# Reading a nanobody interface through its mutants

The starting design is a 118-residue nanobody, modelled against a nuclear transport factor 2 family protein from Mesorhizobium. Every structure and every change in binding described here comes from computation, not experiment.

Target sequence: MDESCTWHTPGKSPIAGDYEGREATFGQFGRYGGETNGTFRADLLHVMASEDGRVVGVHRNTGERNGKRLDVLCCIVFDIKNGKVIDGREHFYDLYAWDAFWA

Starting nanobody: EVQLVESGGGLVQPGGSLRLSCAASGYTLSGKLLGWYRQAPGKGREFVAAIEPDGDTVYADSVKGRFTISRDNSKNTVYLQMNSLRAEDTAVYYCAAEVELFSAGFYWGQGTQVTVSS

Modelled complex:
Amino acid sequence: MDESCTWHTPGKSPIAGDYEGREATFGQFGRYGGETNGTFRADLLHVMASEDGRVVGVHRNTGERNGKRLDVLCCIVFDIKNGKVIDGREHFYDLYAWDAFWA
Amino acid sequence: EVQLVESGGGLVQPGGSLRLSCAASGYTLSGKLLGWYRQAPGKGREFVAAIEPDGDTVYADSVKGRFTISRDNSKNTVYLQMNSLRAEDTAVYYCAAEVELFSAGFYWGQGTQVTVSS
């Protein structure tokens, strides 16, 4: 991750937002783990790249929280510069399920 | 089966030091983003430190200059050296290892308690 990387979580849940810098971005990843008591998983299914270095990772996101279960697919669009992620933007196949899980 | 096991926690006086270790089994840490997080009672899990595959390190502002993350790939282990400990550092400390490249998910350890009190 680049020092000035940005991370974007969509939706209207409490965890949605735009996170600037590595500390804020790593804080968001920690929130997924902490709010699910360590059950959050993002299992990579596919990686695709354009010739100009843009990468898309497709993941299966699973977890348990407050009696709810998450099982959704996510596409993350990454901008890469000099071998480092400078931007990550999450796009969920079912954003409604994502928002409901974190409500 | 992937397991991350933390050790080195305990009770320490303010100003003291502890060194946390996290050994992995069933998973190779080399080439992975590794980190330490902590969670105090009634609070969310907060970022403490991370070490990237290239060796670059990131610290939360609250621990900069006091904590040092390091790794030993030959022992499949990540460390957190904690110096100048304060009461507010009291928490359960969790190690984290990146599940896969281009992923927001971690494997988590079970946690080790660090208590700073006089």
């Amino acid at each position: 991750m680049d020092e000035s990387c940005t991370w974007h979580t969509p939706g209207k849940s409490p965890i949605a937002g735009d996170y600037e810098g590595r500390e804020a971005t790593f804080g968001q990843f920690g929130r997924y783990g902490g709010e699910t008591n360590g059950t959050f998983r993002a299992d990579l299914l596919h990686v695709m790249a354009s010739e100009d270095g843009r990468v898309v990772g497709v993941h299966r996101n699973t977890g348990e929280r407050n009696g709810k279960r998450l099982d959704v697919l996510c596409c993350i669009v990454f901008d890469i510069k000099n071998g480092k992620v400078i931007d990550g933007r999450e796009h969920f196949y079912d954003l409604y399920a994502w928002d409901a899980f974190w409500a | 089966e992937v397991q991350l096991v933390e050790s080195g926690g305990g009770l320490v006086q303010p100003g003291g030091s502890l060194r946390l270790s996290c050994a992995a089994s069933g998973y190779t840490l080399s080439g992975k983003l590794l980190g330490w997080y902590r969670q105090a009672p009634g609070k969310g899990r907060e970022f403490v430190a991370a070490i990237e595959p290239d060796g670059d390190t990131v610290y939360a502002d609250s621990v900069k200059g006091r904590f040092t993350i390091s790794r030993d790939n030959s022992k499949n282990t990540v460390y957190l050296q904690m110096n100048s400990l304060r009461a507010e550092d009291t928490a359960v400390y969790y190690c984290a290892a990146e599940v896969e490249l281009f992923s927001a998910g971690f494997y988590w350890g079970q946690g080790t308690q660090v208590t700073v009190s006089s």

Numbering runs sequentially along each chain, without an antibody scheme. The nanobody's L33, Y37, F47, A50 and V58 gather around the target's helical F26. Its CDR2 acids E52, D54 and D56 face the target's R22 and K84, while CDR3 lies between the target's helix and strands.

Each mutant is compared with the parent sequence, the best design so far, and replaces it only if predicted to bind better. Mutated positions always belong to the nanobody.

## E52->D

In CDR2, E52 forms a salt bridge with the target's R22, rests against M1 and hydrogen-bonds to its backbone. Would aspartate be expected to raise or lower binding?

Lower it, most likely. D52 holds no lasting contact, and the nanobody's D56 also loses its bridge to R22. The charge is unchanged, so the shorter reach is the probable cause.

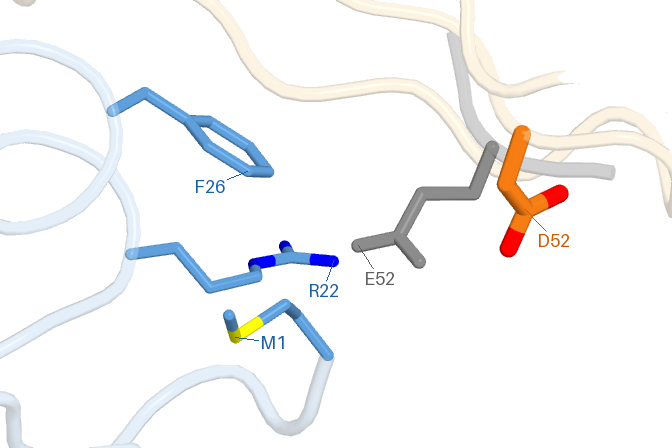
E52->D near the target's M1, R22 and F26, with the old side chain gray, the new one orange and target residues blue. Only one of the repeated predictions is pictured each time, with dashes for its possible hydrogen bonds; the text counts only contacts that most of the models share.

## S103->G + A104->H

In CDR3, S103 hydrogen-bonds to the backbone of the target's A42, and A104 packs against F29 and Y32. Is the predicted result better, worse or a tie?

A tie. G103 gives up its hydrogen bond, while H104 reaches additional residues, including W7, F40 and I76, and hydrogen-bonds to the target's N61 and E90. Gain and loss may cancel, but neither mutation is tested alone.

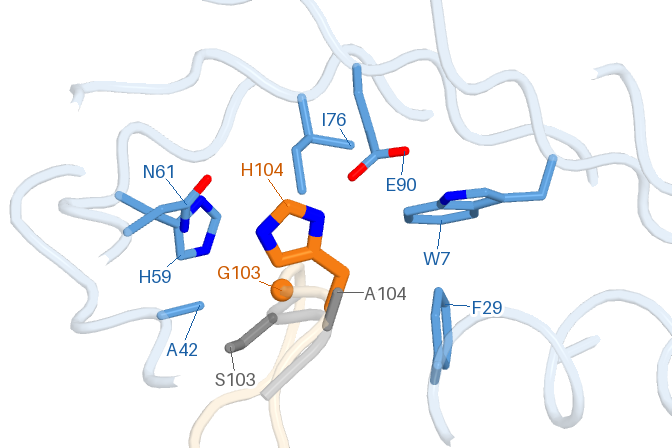
S103->G + A104->H with the target's W7, F29, A42, H59, N61, I76 and E90.

## F102->L

F102 in CDR3 sits against the target's V55, F78, I80 and V85, and its backbone hydrogen-bonds to H59. How should a leucine mutant rank against the parent sequence?

Level with it in predicted binding. L102 keeps the backbone bond and the F78 contact, suggesting that a smaller hydrophobic side chain is enough.

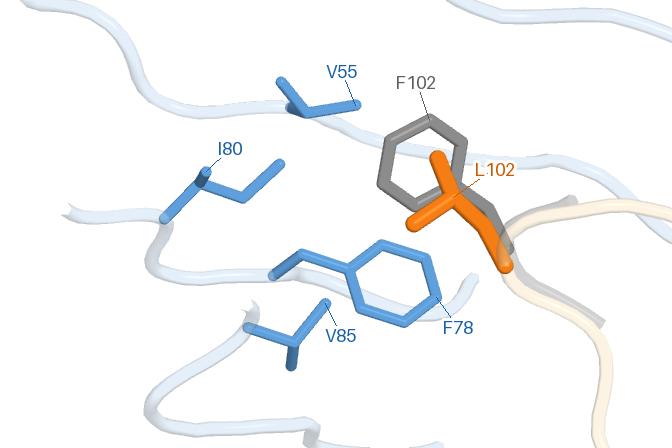
F102->L with the target's V55, F78, I80 and V85.

## G105->S

G105 in CDR3 only grazes the target's F40 and A42. How does predicted binding shift, if at all, with serine?

It shifts upward, and this mutant becomes the parent sequence. S105 packs against F40, R41 and A42 and hydrogen-bonds to the A42 backbone, while the nanobody's F106 gains a backbone bond to R41. A small polar side chain seems to fasten the loop along this strand.

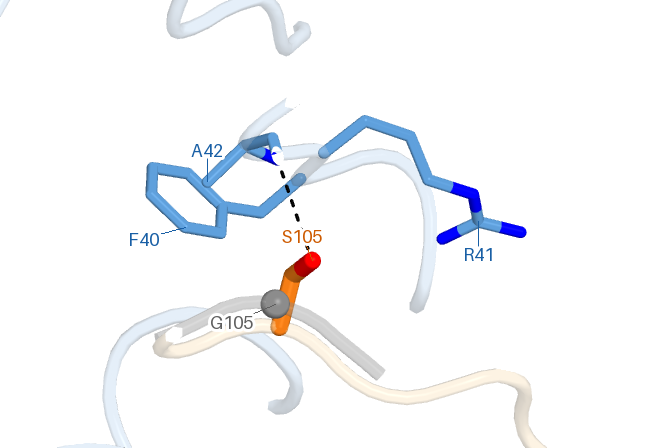
G105->S with the target's F40, R41 and A42.

## Y107->I

Y107 in CDR3 leans on the target's R41. Should we expect isoleucine to strengthen or weaken binding?

Probably neither. I107 makes no persistent contact, so the tyrosine's contribution appears dispensable.

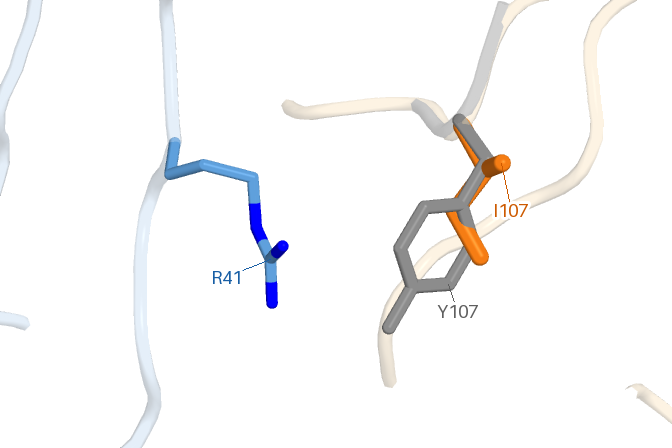
Y107->I beside the target's R41.

## D56->L

D56 in CDR2 forms a salt bridge with the target's R22. Is leucine predicted to do better, do worse or tie?

Worse. L56 still touches R22, but hydrophobic packing is probably a poor substitute for pairing with its positive charge.

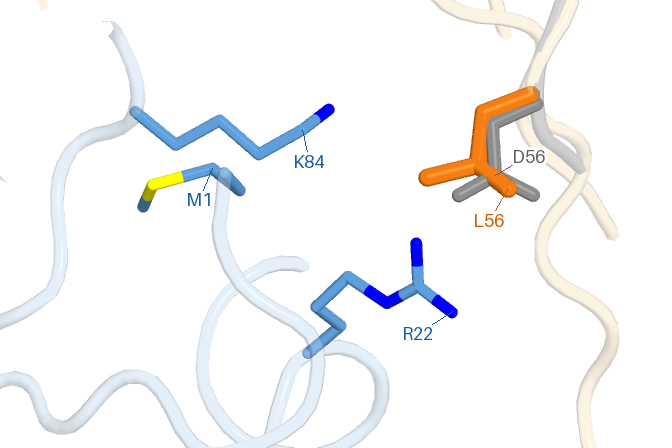
D56->L with the target's M1, R22 and K84.

## Y59->M

Y59 in CDR2 just brushes the target's E23. Where should a methionine mutant rank in predicted binding?

Alongside the parent sequence. M59 is equally peripheral, so there is probably little to gain or lose.

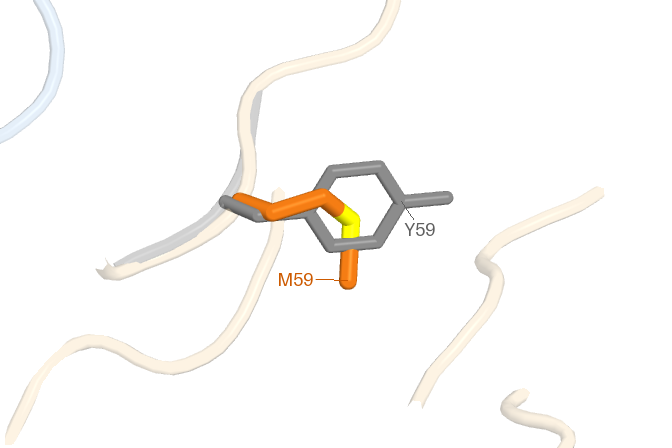
Y59->M, with no target residue close enough to be drawn.

## Y59->Q

The same tyrosine, at the fringe of the target's E23, now becomes a polar glutamine. Does predicted binding move?

It stays put. Q59 also only skims E23, supporting the idea that this side chain has little part in the interface.

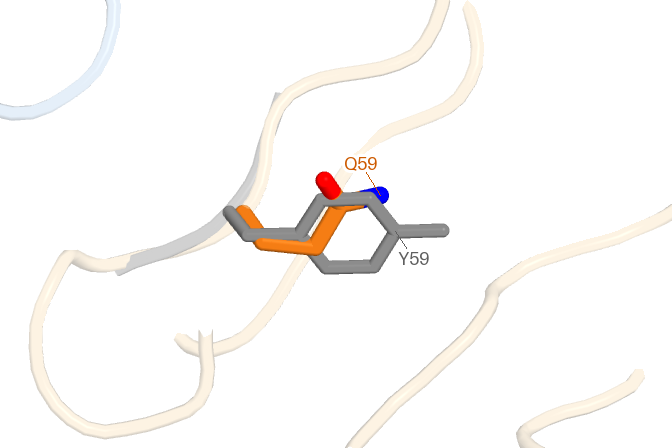
Y59->Q, with no target residue near enough to show.

## S103->R

Here the CDR3 serine that bonds to the backbone of the target's A42 is changed alone. Would arginine be expected to raise or lower binding?

Lower it, most likely. R103 finds no stable partner, and the nanobody's A104 loses contact with the target's Y32. Since glycine was tolerated in the double mutant, bulk or charge may matter more than the missing hydrogen bond.

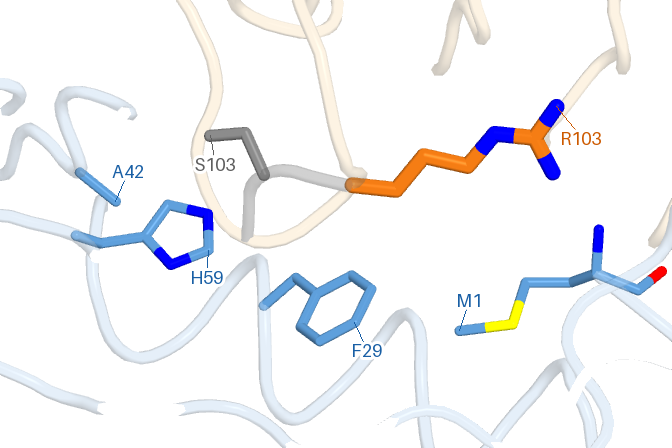
S103->R with the target's M1, F29, A42 and H59.

## E52->P

Proline replaces the CDR2 glutamate that reaches the target's M1 and R22. Would you predict better binding, worse binding or a tie?

Worse. P52 has no sustained contact, and the nanobody's D54 loses its salt bridge to K84, although its A60 now touches E23. Like aspartate, proline seems to lack the necessary reach, and it may also reshape the loop.

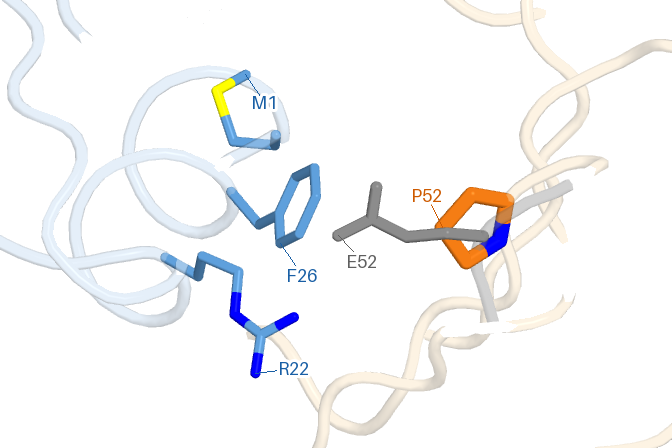
E52->P with the target's M1, R22 and F26.

## D56->A + V58->R

In CDR2, D56 pairs with the target's R22, and V58 packs against R22 and F26. How should this mutant rank?

Far below the parent sequence in predicted binding. Its placement is too uncertain for contacts to be read. Removing an acid and adding a positive charge near R22 could cause repulsion, but the two effects cannot be separated.

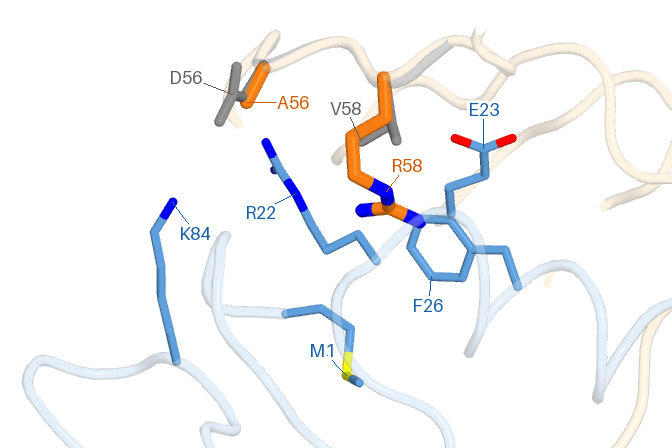
D56->A + V58->R laid onto the parent sequence's pose, with the target's M1, R22, E23, F26 and K84.

## A104->P

A104 in CDR3 touches the target's aromatic F29 and Y32. Which way, if any, does proline shift predicted binding?

Upward, so P104 joins S105 in the parent sequence. It keeps those contacts and adds W7, A42 and I76. The compact ring plausibly fills this hydrophobic pocket while stiffening the loop.

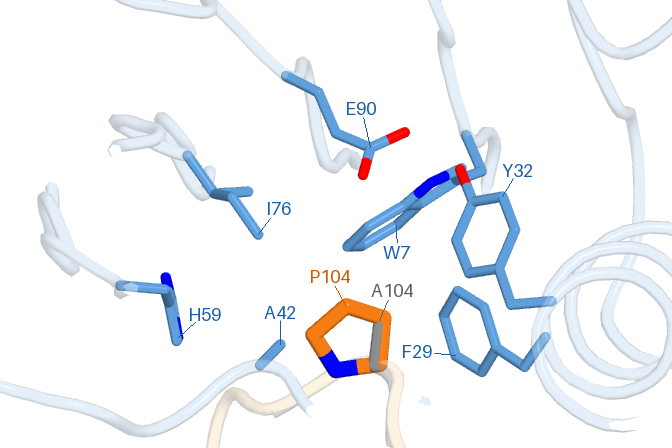
A104->P with the target's W7, F29, Y32, A42, H59, I76 and E90.

## F102->L alongside P104

F102 now packs against the target's F78, I80 and V85, with its backbone bonded to H59. In this setting, is leucine expected to raise or lower binding?

Neither, most likely. L102 again retains F78 and H59, so the ring's wider contacts seem optional.

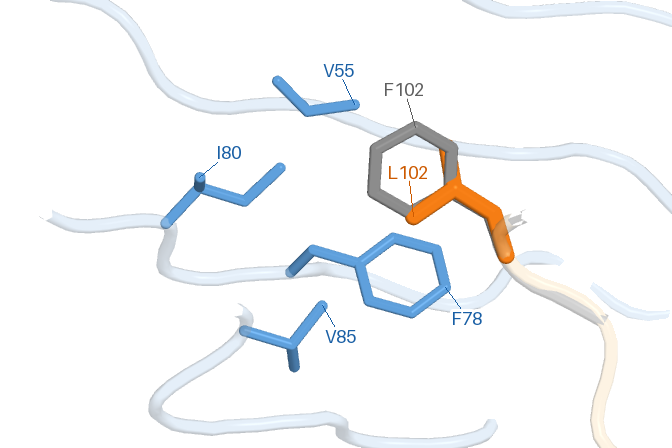
F102->L with the target's V55, F78, I80 and V85.

## V99->I

V99 in CDR3 makes only glancing contact with the target's R41. Is isoleucine predicted to win, lose or tie?

It ties. I99 packs against R41 while the nanobody's Y107 stops doing so, perhaps an even trade.

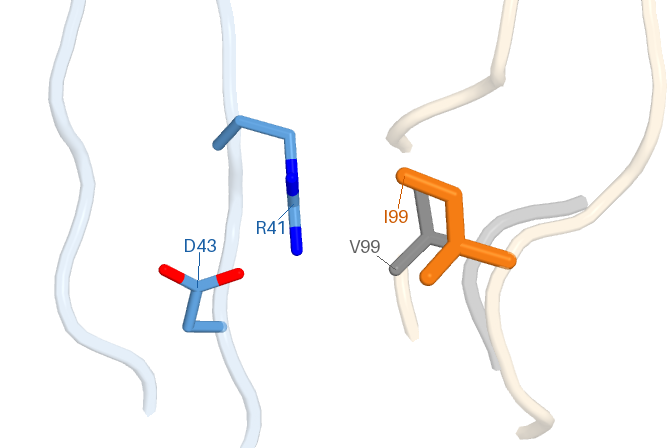
V99->I with the target's R41 and D43.

## D54->L

D54 in CDR2 forms a salt bridge with the target's K84. Where should a leucine mutant fall in predicted binding?

Below the parent sequence. L54 finds no regular partner, and the nanobody's Y107 comes off R41. Because Y107 looked dispensable earlier, the lost charge pair is the likelier cause.

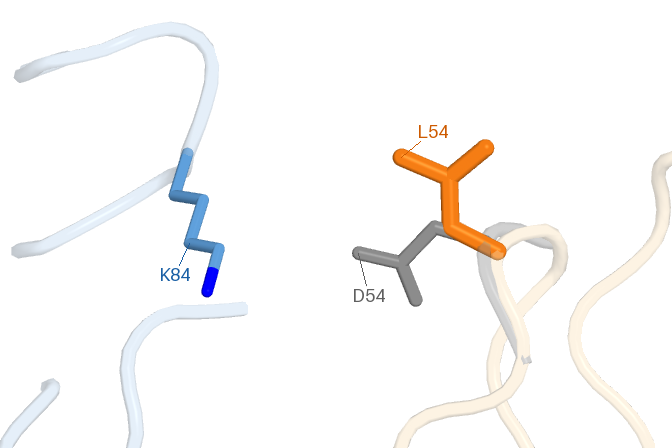
D54->L beside the target's K84.

## E100->R

E100 in CDR3 packs against the target's L44 and hydrogen-bonds to its backbone. How does reversing the charge shift predicted binding?

There is no clear shift. R100 keeps the packing without the bond, and the nanobody's Y107 loses contact with R41. A long side chain of either charge appears to serve.

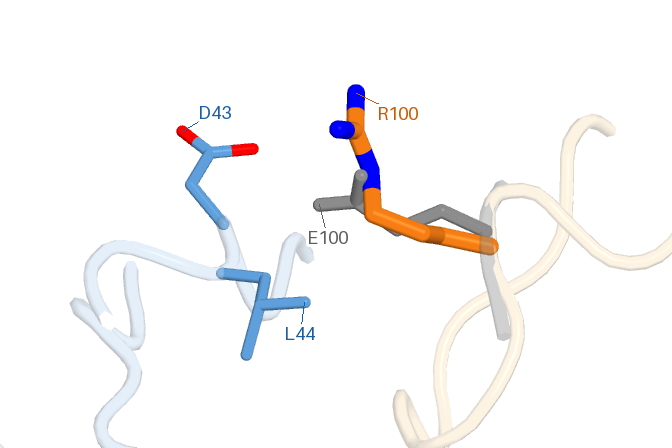
E100->R with the target's D43 and L44.

## V58->S + L101->E

V58 in CDR2 rests on the target's R22 and F26, while L101 in CDR3 hardly meets L44. Would this pair be expected to raise or lower binding?

Raise it, most likely, and both mutations enter the parent sequence. S58 hydrogen-bonds to R22 and still touches F26, while E101 remains marginal. The nanobody's E52 loses its bridge to R22, and Y107 its contact with R41. The serine's bond could explain the gain, as could replacing a little-used hydrophobic leucine, but neither mutation is tested separately.

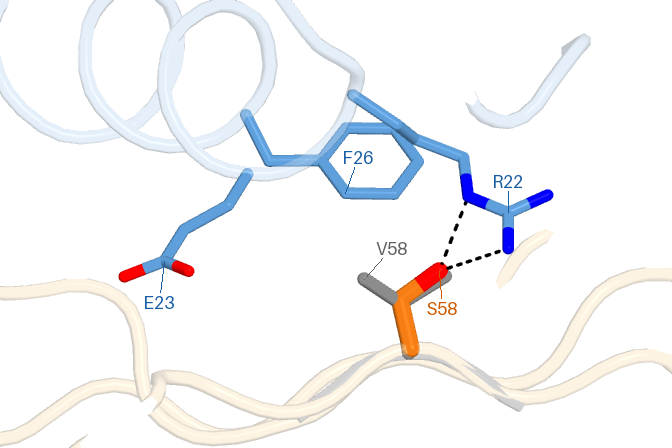
V58->S with the target's R22, E23 and F26.

## P104->L

P104 in CDR3 nestles among the target's W7, F29, Y32, A42 and I76. Is leucine predicted to be better, worse or a tie?

Much worse. L104 keeps W7, F29 and I76 but loses Y32 and A42. New salt bridges from the nanobody's E52 to R22 and K84 do not compensate. Histidine was tolerated here alongside G103, so shape and backbone geometry probably matter more than size alone.

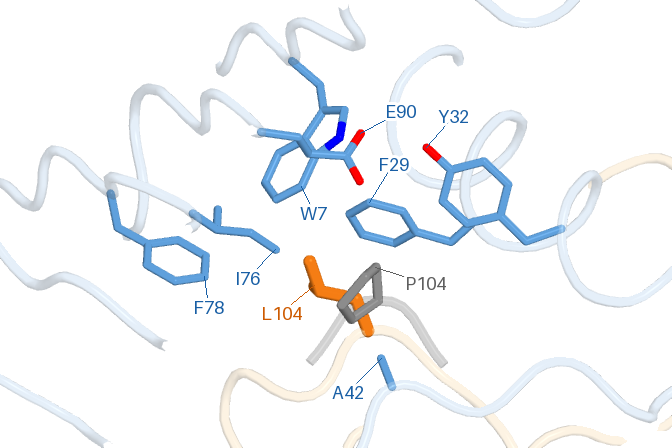
P104->L with the target's W7, F29, Y32, A42, I76, F78 and E90.

## L33->F + T57->N

L33 in CDR1 packs against the target's F26, and T57 in CDR2 makes a backbone hydrogen bond to R22. How should this mutant rank in predicted binding?

Below the parent sequence. F33 still meets F26, but N57 scarcely reaches R22. The nanobody's P104 loses W7, while its E52 regains packing with M1 and a bridge to R22. Either mutation could be unsettling the fit.

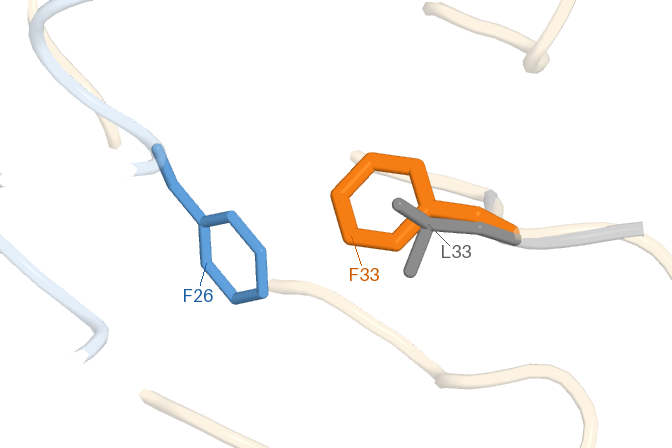
L33->F beside the target's F26.

## What this target wants

The best design carries V58->S + L101->E + A104->P + G105->S. It is predicted to bind far better than the starting nanobody, with a confidently modelled interface.

Final nanobody: EVQLVESGGGLVQPGGSLRLSCAASGYTLSGKLLGWYRQAPGKGREFVAAIEPDGDTSYADSVKGRFTISRDNSKNTVYLQMNSLRAEDTAVYYCAAEVEEFSPSFYWGQGTQVTVSS

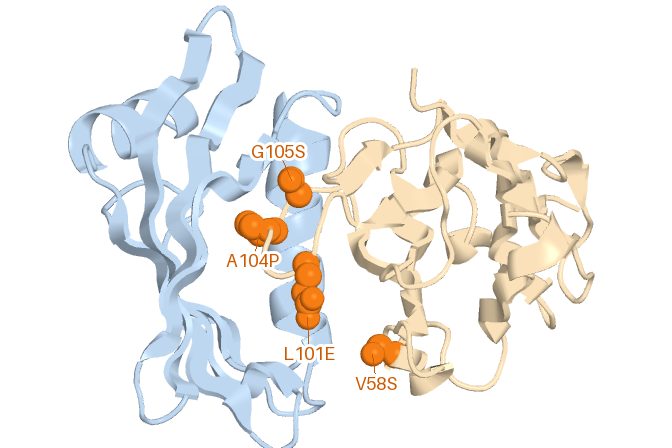
The final complex, with the target pale blue, the nanobody pale orange and side chains that differ from the start as orange spheres.

The predictions favor a closely fitted CDR3: proline at 104 in the pocket around the target's W7, F29, Y32 and I76, and serine at 105 bonding to the A42 backbone. A small residue suits 103, and either phenylalanine or leucine serves at 102 against F78.

In CDR2, they favor glutamate at 52 reaching the target's M1, and aspartates at 54 and 56 facing K84 and R22. Serine at 58 is favored together with glutamate at 101. The nanobody's L33, Y37, F47 and A50 still surround the target's F26, though none was varied alone. Positions 59, 99, 100 and 107 tolerate the substitutions tried.

The predictions argue against shortening E52, replacing the CDR2 aspartates with leucine, or placing arginine at 103. They also disfavor L33->F + T57->N and, most strongly, P104->L and D56->A + V58->R.